# Side-chain swaps in a minibinder against cysteine dioxygenase

The target was bacterial cysteine dioxygenase type I.

Target sequence: MEPMDANTSHEHLSGNAVTWPAELDALRADPRHHRLLFENEIVRVLDTLIQPGDITELHTHCFAAALYVVSWSDFIRYDEKGNVILDSRSLSKTPEPNTALWTSAIDPHRLRNVGTAPLHIISTELKLYHETV

Starting binder sequence: GATVTVQRLPDGWYFVKIEAPDGTQLMMLLFKSVEEMKWILRIMKKAYKNTEDKEDRETLKEIIEGLKEAIKIMEEMEKQ

All structures and binding outcomes here came from computation, and none was measured.

## Trial 1: L30I

Binder Leu30, on strand 3, formed backbone hydrogen bonds with target Trp102 and Ser104. With isoleucine there, the design ranked lower than the starting baseline. It had no reliable placement on the target, leaving the cause unclear.

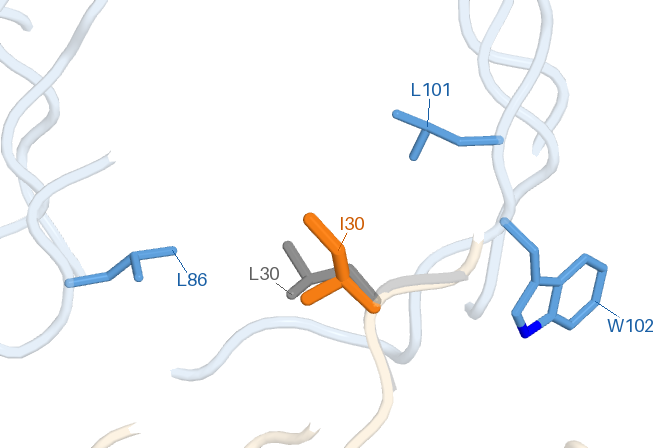
L30I near target Leu86, Leu101 and Trp102, with the old side chain gray, the new one orange and target residues blue. Dashes in these pictures mark polar contacts in a single prediction; the text follows the consensus of the predictions, so the two can differ.

## Trial 2: P10W/F15I

Binder Pro10, on strand 1, grazed target Ile85, while Phe15 on strand 2 lay against target Leu91 and Lys93. Predicted affinity decreased sharply, and no dependable complex emerged. Losing the aromatic face or adding tryptophan's bulk could each have been responsible.

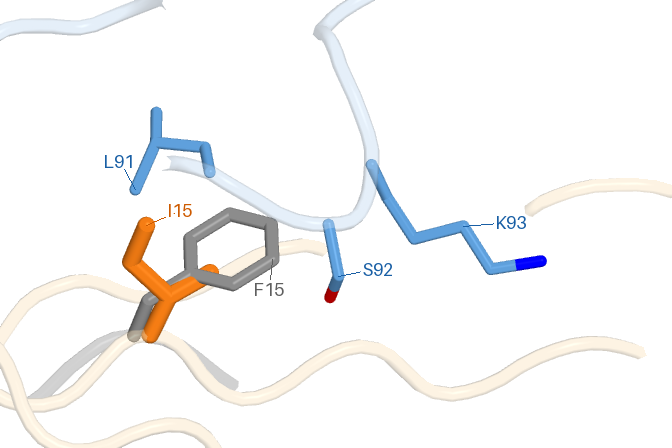
F15I overlaid on the baseline pose, with target Leu91, Ser92 and Lys93.

## Trial 3: L9P/F31Q

On strand 1, binder Leu9 contacted target Leu86 and Leu91; on strand 3, Phe31 only brushed target Ser104. The variant ranked about level with the baseline and was not kept.

Pro9 retained target Leu86, and Gln31 hydrogen-bonded to target Asp107 and, through its backbone, Ser104. Binder Met27 took over target Pro95 from binder Met28, while binder Glu19 lost its salt bridge. Gains and losses may have cancelled.

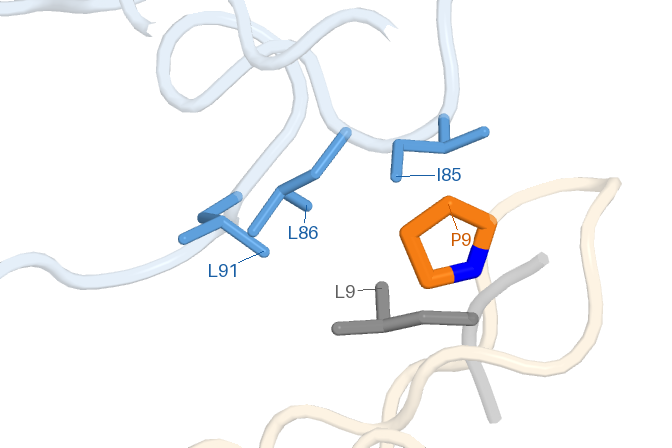
L9P beside target Ile85, Leu86 and Leu91.

## Trial 4: I40F

Binder Ile40, in helix 1, rested on target Trp102. Predicted affinity was essentially unchanged, so the baseline stood. Phe40 met the same tryptophan, but binder Glu36 lost its hydrogen bond to it. Either hydrophobic side chain apparently covered the ring adequately.

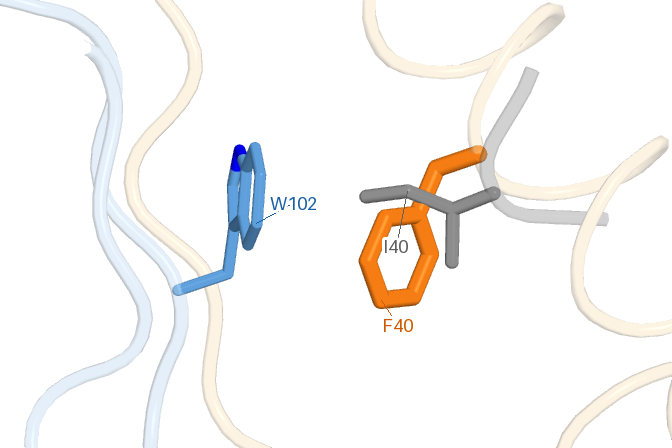
I40F with target Trp102.

## Trial 5: E19M/K32E

Both binder residues formed salt bridges: Glu19 on strand 2 with target Lys93, and loop residue Lys32 with target Asp107. The swaps were predicted to destabilize the complex severely. The new geometry was uncertain, but glutamate near target Asp107 plausibly introduced repulsion, an effect inseparable here from losing Glu19.

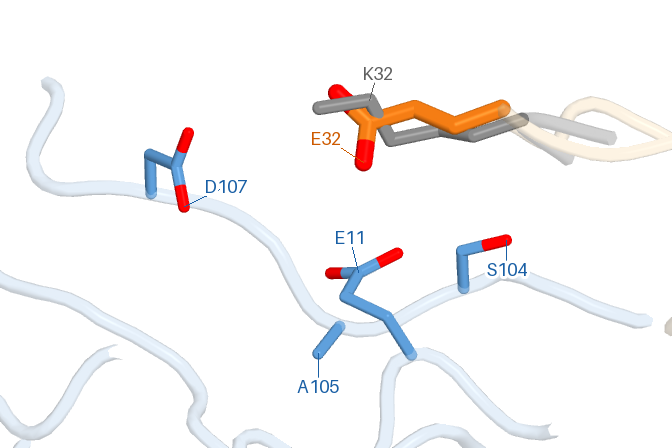
K32E superimposed on the baseline pose, near target Ser104, Ala105 and Asp107.

## Trial 6: Q7N/L30V

Binder Gln7, on strand 1, hydrogen-bonded to target Ser90 and Ser92, and binder Leu30 paired with the target backbone. This design ranked far lower and could not be docked with confidence. Both replacements were one carbon smaller, so lost reach was a possible cause.

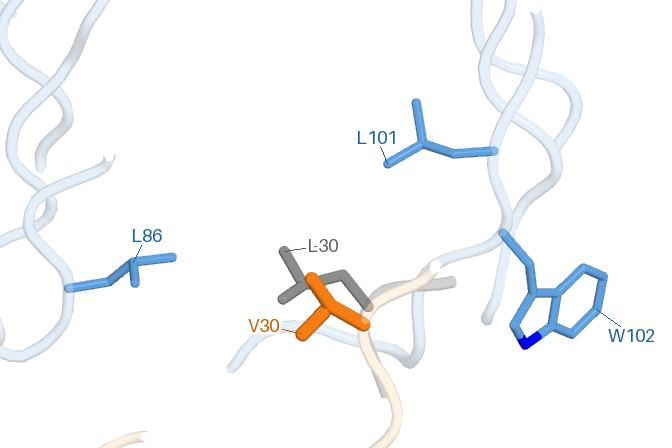
L30V laid over the baseline pose, with target Leu86, Leu101 and Trp102.

## Trial 7: L9H/E19K

Binder Leu9 sat against target Leu86 and Leu91, and binder Glu19 paired with target Lys93. The variant was predicted to bind much more weakly, with no trustworthy arrangement. A polar ring among leucines, two lysines facing each other, or both might have been the problem.

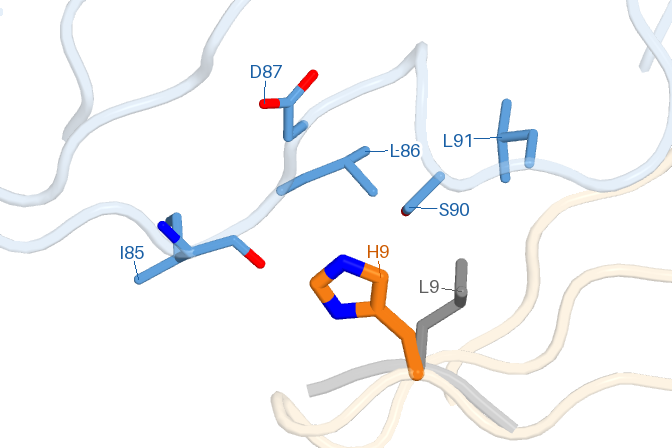
L9H overlaid on the baseline pose, among target Ile85, Leu86 and Leu91.

## Trial 8: T5W/E35L

Binder Thr5, on strand 1, lightly touched target Ser92 and Lys93; Glu35 in helix 1 had no lasting target contact. Predicted affinity decreased. The binder's position became uncertain, and these sparse contacts did not explain why.

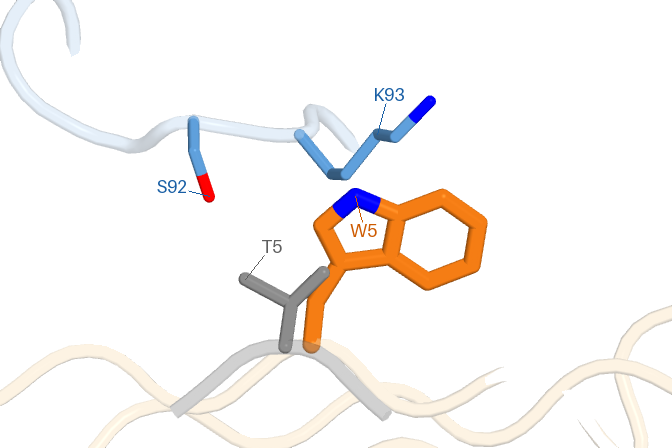
T5W near target Ser92 and Lys93.

## Trial 9: M28L

Binder Met28, on strand 3, nestled against target Pro95 and Leu101 while its backbone paired with target Trp102. Leucine was predicted to destabilize the complex. No reliable structure resulted, but a forked side chain may have fitted less well than flexible, unbranched methionine.

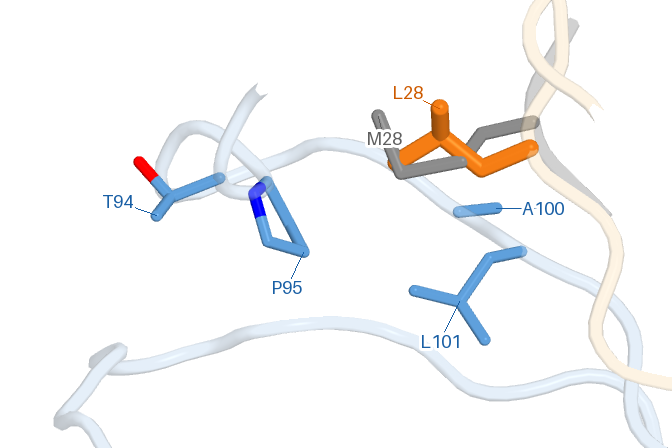
M28L with target Pro95, Ala100 and Leu101.

## Trial 10: M28I

The same binder methionine, lying on target Pro95 and Leu101, became isoleucine. Predicted affinity decreased steeply, again without a credible placement. Together with leucine, this suggested that branching was costlier nearer the backbone.

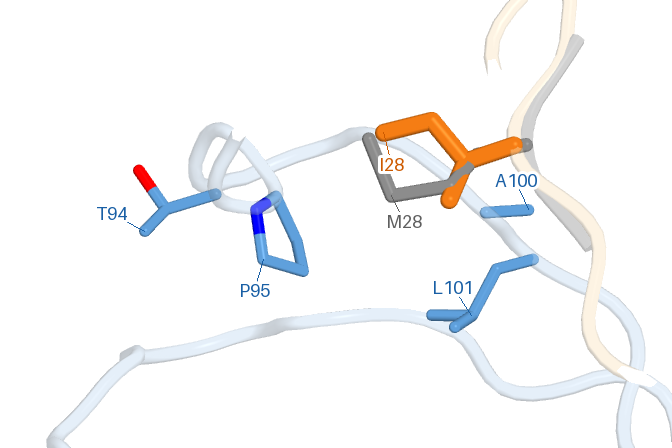
M28I superimposed on the baseline pose, with target Pro95, Ala100 and Leu101.

## Trial 11: F15L/Q25M

Binder Phe15 covered target Leu91 and Lys93, and Gln25 on strand 3 touched target Thr99. The pair ranked far lower, and its contacts were unresolved. Both designs lacking Phe15 had fared badly, hinting that the ring mattered, although each carried a second swap.

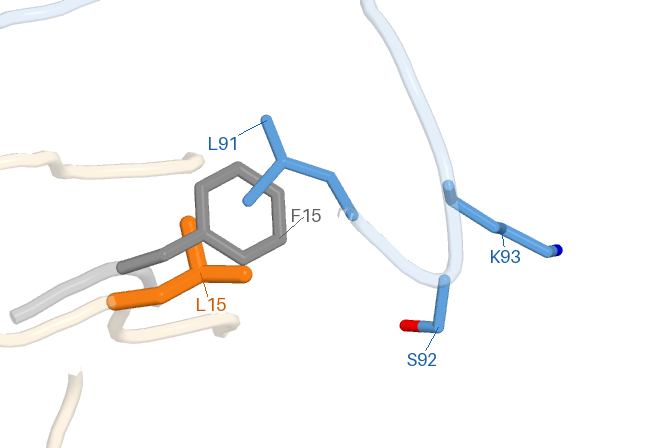
F15L beside target Leu91, Ser92 and Lys93.

## Trial 12: K17Y/I43V

Binder Lys17, on strand 2, lay against target Lys93, whereas Ile43 in helix 1 made no consistent target contact. The modelled interface improved greatly, and this design became the baseline.

Tyr17 kept the contact with target Lys93, which now also touched binder Met28 but lost its salt bridge to binder Glu19. Tyrosine may have relieved repulsion between the lysines and offered a flat surface for the target's hydrocarbon chain. Val43 remained outside the interface, though an effect through the fold was possible.

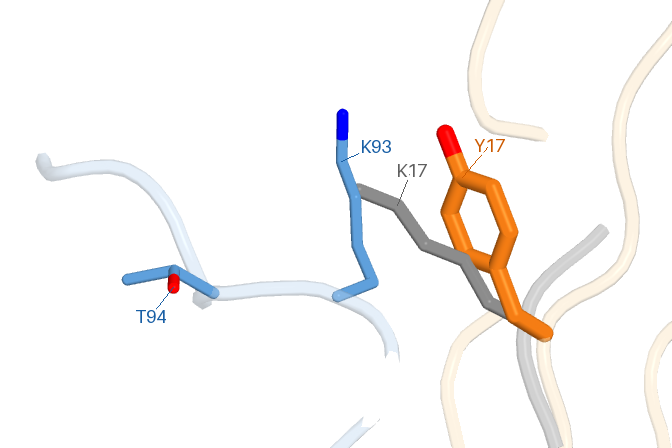
K17Y with target Lys93 and Thr94.

## Trial 13: D11N/F31K

Binder loop residue Asp11 contacted target Ile85, and binder Phe31 skimmed target Trp102 and Ser104. The variant was predicted to bind more weakly than the new baseline.

Asn11 retained its contact, and Lys31 gained a salt bridge to target Asp107 and a backbone hydrogen bond to target Ser104. The binder also shifted, and its Met28 left target Lys93 and Pro95. The contacts gave no clear reason for the net loss.

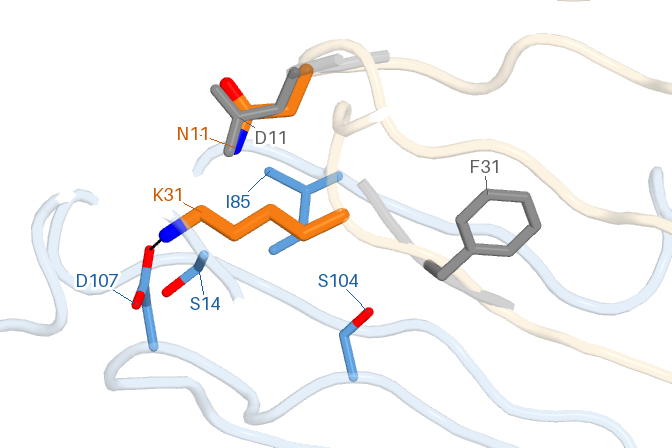
D11N/F31K with target Ile85, Ser104 and Asp107, the old binder laid onto the new pose.

## Trial 14: L30I/E78M

The backbone of binder Leu30 hydrogen-bonded to target Trp102, Thr103 and Ser104; Glu78 in helix 2 had no regular target partner. Predicted affinity increased, and both swaps were carried forward.

Ile30 lost the bond to target Ser104 but gained hydrophobic contact with target Leu101, which may have helped. Met78 stayed off the interface. Because L30I alone had ranked lower in trial 1, the gain presumably depended on the K17Y/I43V background or on E78M.

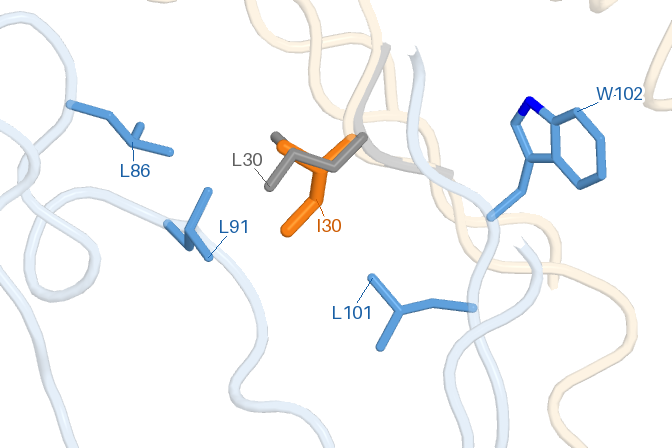
L30I among target Leu86, Leu91, Leu101 and Trp102.

## Trial 15: Y17I/E36S

Binder Tyr17 leaned on target Lys93, while Glu36 in helix 1 touched and hydrogen-bonded to target Ser104. The modelled interface deteriorated markedly. Ile17 still reached target Lys93, and Ser36 bonded to target Trp102 instead. The missing ring, the shortened polar side chain, or both could have accounted for the drop.

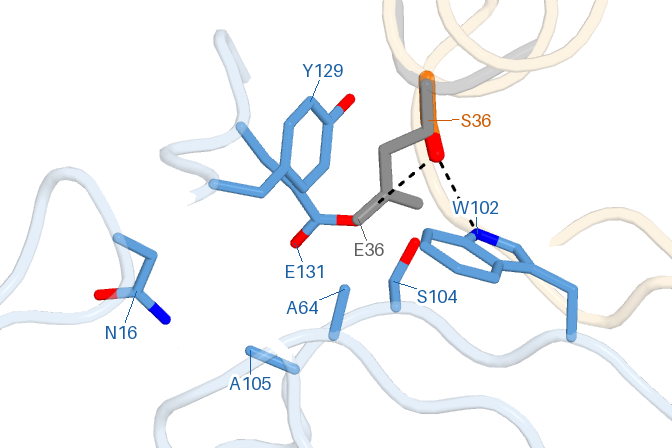
E36S near target Trp102, Ser104 and Tyr129.

## Trial 16: M28G/R42L

Binder Met28 contacted target Lys93, Pro95 and Leu101, and Arg42 in helix 1 just reached target Glu131 and Val133. The design ranked far below the baseline.

Gly28 preserved only the backbone pairing with target Trp102, and Leu42 had no persistent contact. Glycine probably left a hydrophobic gap and loosened the strand, although R42L may have contributed.

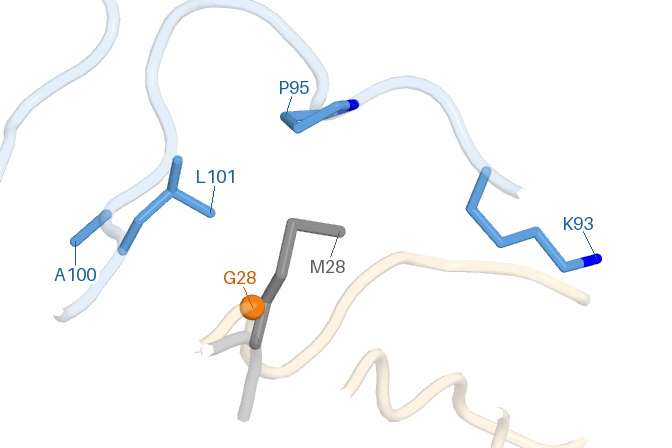
M28G with target Lys93, Pro95, Ala100 and Leu101.

## Trial 17: F31N

Binder Phe31 made only glancing contact with target Trp102 and Ser104. The asparagine variant was predicted to bind more tightly and became the baseline.

The backbone of Asn31 hydrogen-bonded to target Ser104, and strand 3 slipped by one residue. Binder Met27 took over Met28's contacts with target Pro95 and Leu101, and binder Leu29 now paired with target Trp102 and Ser104. Removing the ring may have allowed this shift. Similar contacts had appeared with glutamine and lysine without a gain, but those variants carried other swaps.

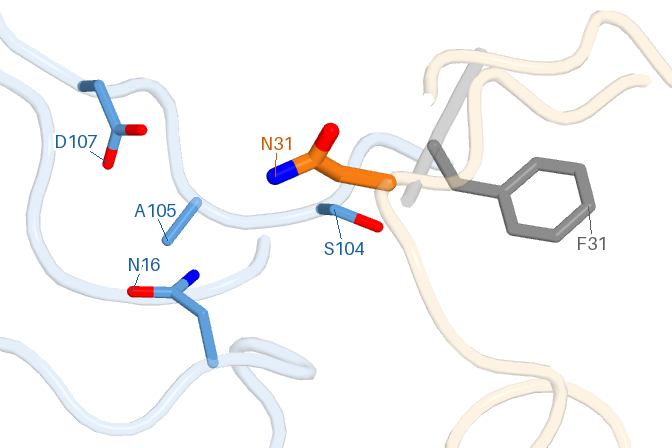
F31N with target Ser104, Ala105 and Asp107, the old binder overlaid on the new pose.

## Trial 18: Y17K/N31F

These swaps restored two starting residues, replacing binder Tyr17 against target Lys93 and binder Asn31 against target Ser104. Predicted affinity decreased greatly, and no convincing complex formed in the model. The variant differed from the trial 14 design only by Lys17, which supported a role for tyrosine in seating the binder.

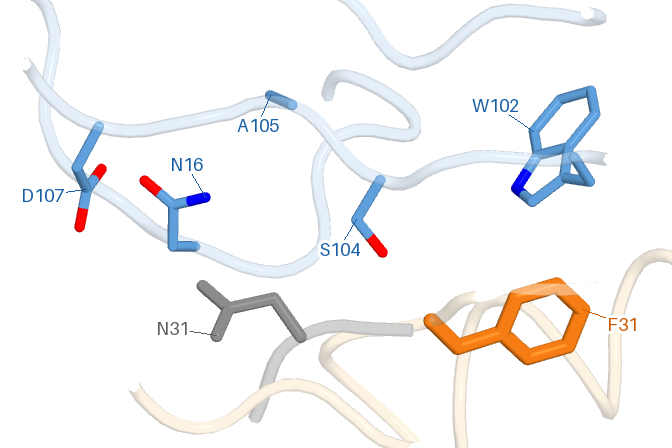
N31F laid over the baseline pose, near target Trp102, Ser104 and Asp107.

## Trial 19: M27Q

Binder Met27, on strand 3, covered target Pro95 and Leu101 and paired with the backbone of target Trp102. The ranking hardly moved, and methionine was retained. Gln27 gave up target Pro95 but kept the other contacts and hydrogen-bonded to target Thr99 and Ala100, apparently an even trade.

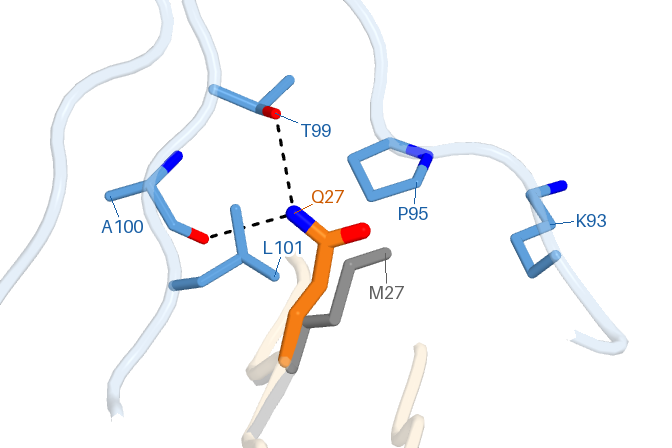
M27Q among target Pro95, Thr99, Ala100 and Leu101.

## What the predictions favored

The best design came from trial 17 and carried K17Y/L30I/F31N/I43V/E78M. It ranked far higher than the start, with a confidently predicted interface.

Final binder sequence: GATVTVQRLPDGWYFVYIEAPDGTQLMMLINKSVEEMKWILRVMKKAYKNTEDKEDRETLKEIIEGLKEAIKIMEEMMKQ

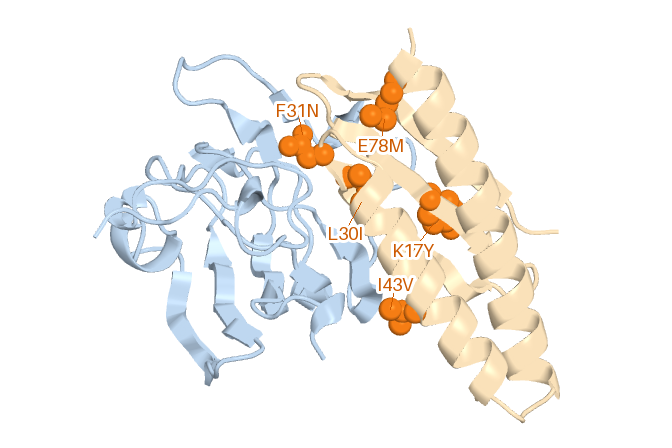
The final complex, with the target pale blue, the binder pale orange and side chains changed from the start as orange spheres.

The predictions favored a binder strand paired with the backbone of target Trp102 and Ser104, finally through binder positions 27 and 29. The side chain facing target Pro95 and Leu101 did best when long and unbranched: methionine at 28 before the shift, and methionine or glutamine at 27 afterwards. At binder position 31, small, polar asparagine was preferred to phenylalanine.

Aromatic rings at binder positions 15 and 17 were favored around target Leu91 and Lys93. Binder Trp39 and Ile40 covered target Trp102, with phenylalanine also tolerated at 40. Longer polar side chains supplied further links: binder Gln7 to target Ser90 and Ser92, binder Glu36 to target Trp102 and Ser104, and binder Lys32 and Arg42 to target Asp107 and Glu131, respectively.

The clearest thing to avoid in these predictions was a branched side chain facing target Pro95. Paired swaps argued more tentatively against glycine there, removing the rings at 15 or 17, shortening the polar links, and placing like charges opposite target Lys93 or Asp107.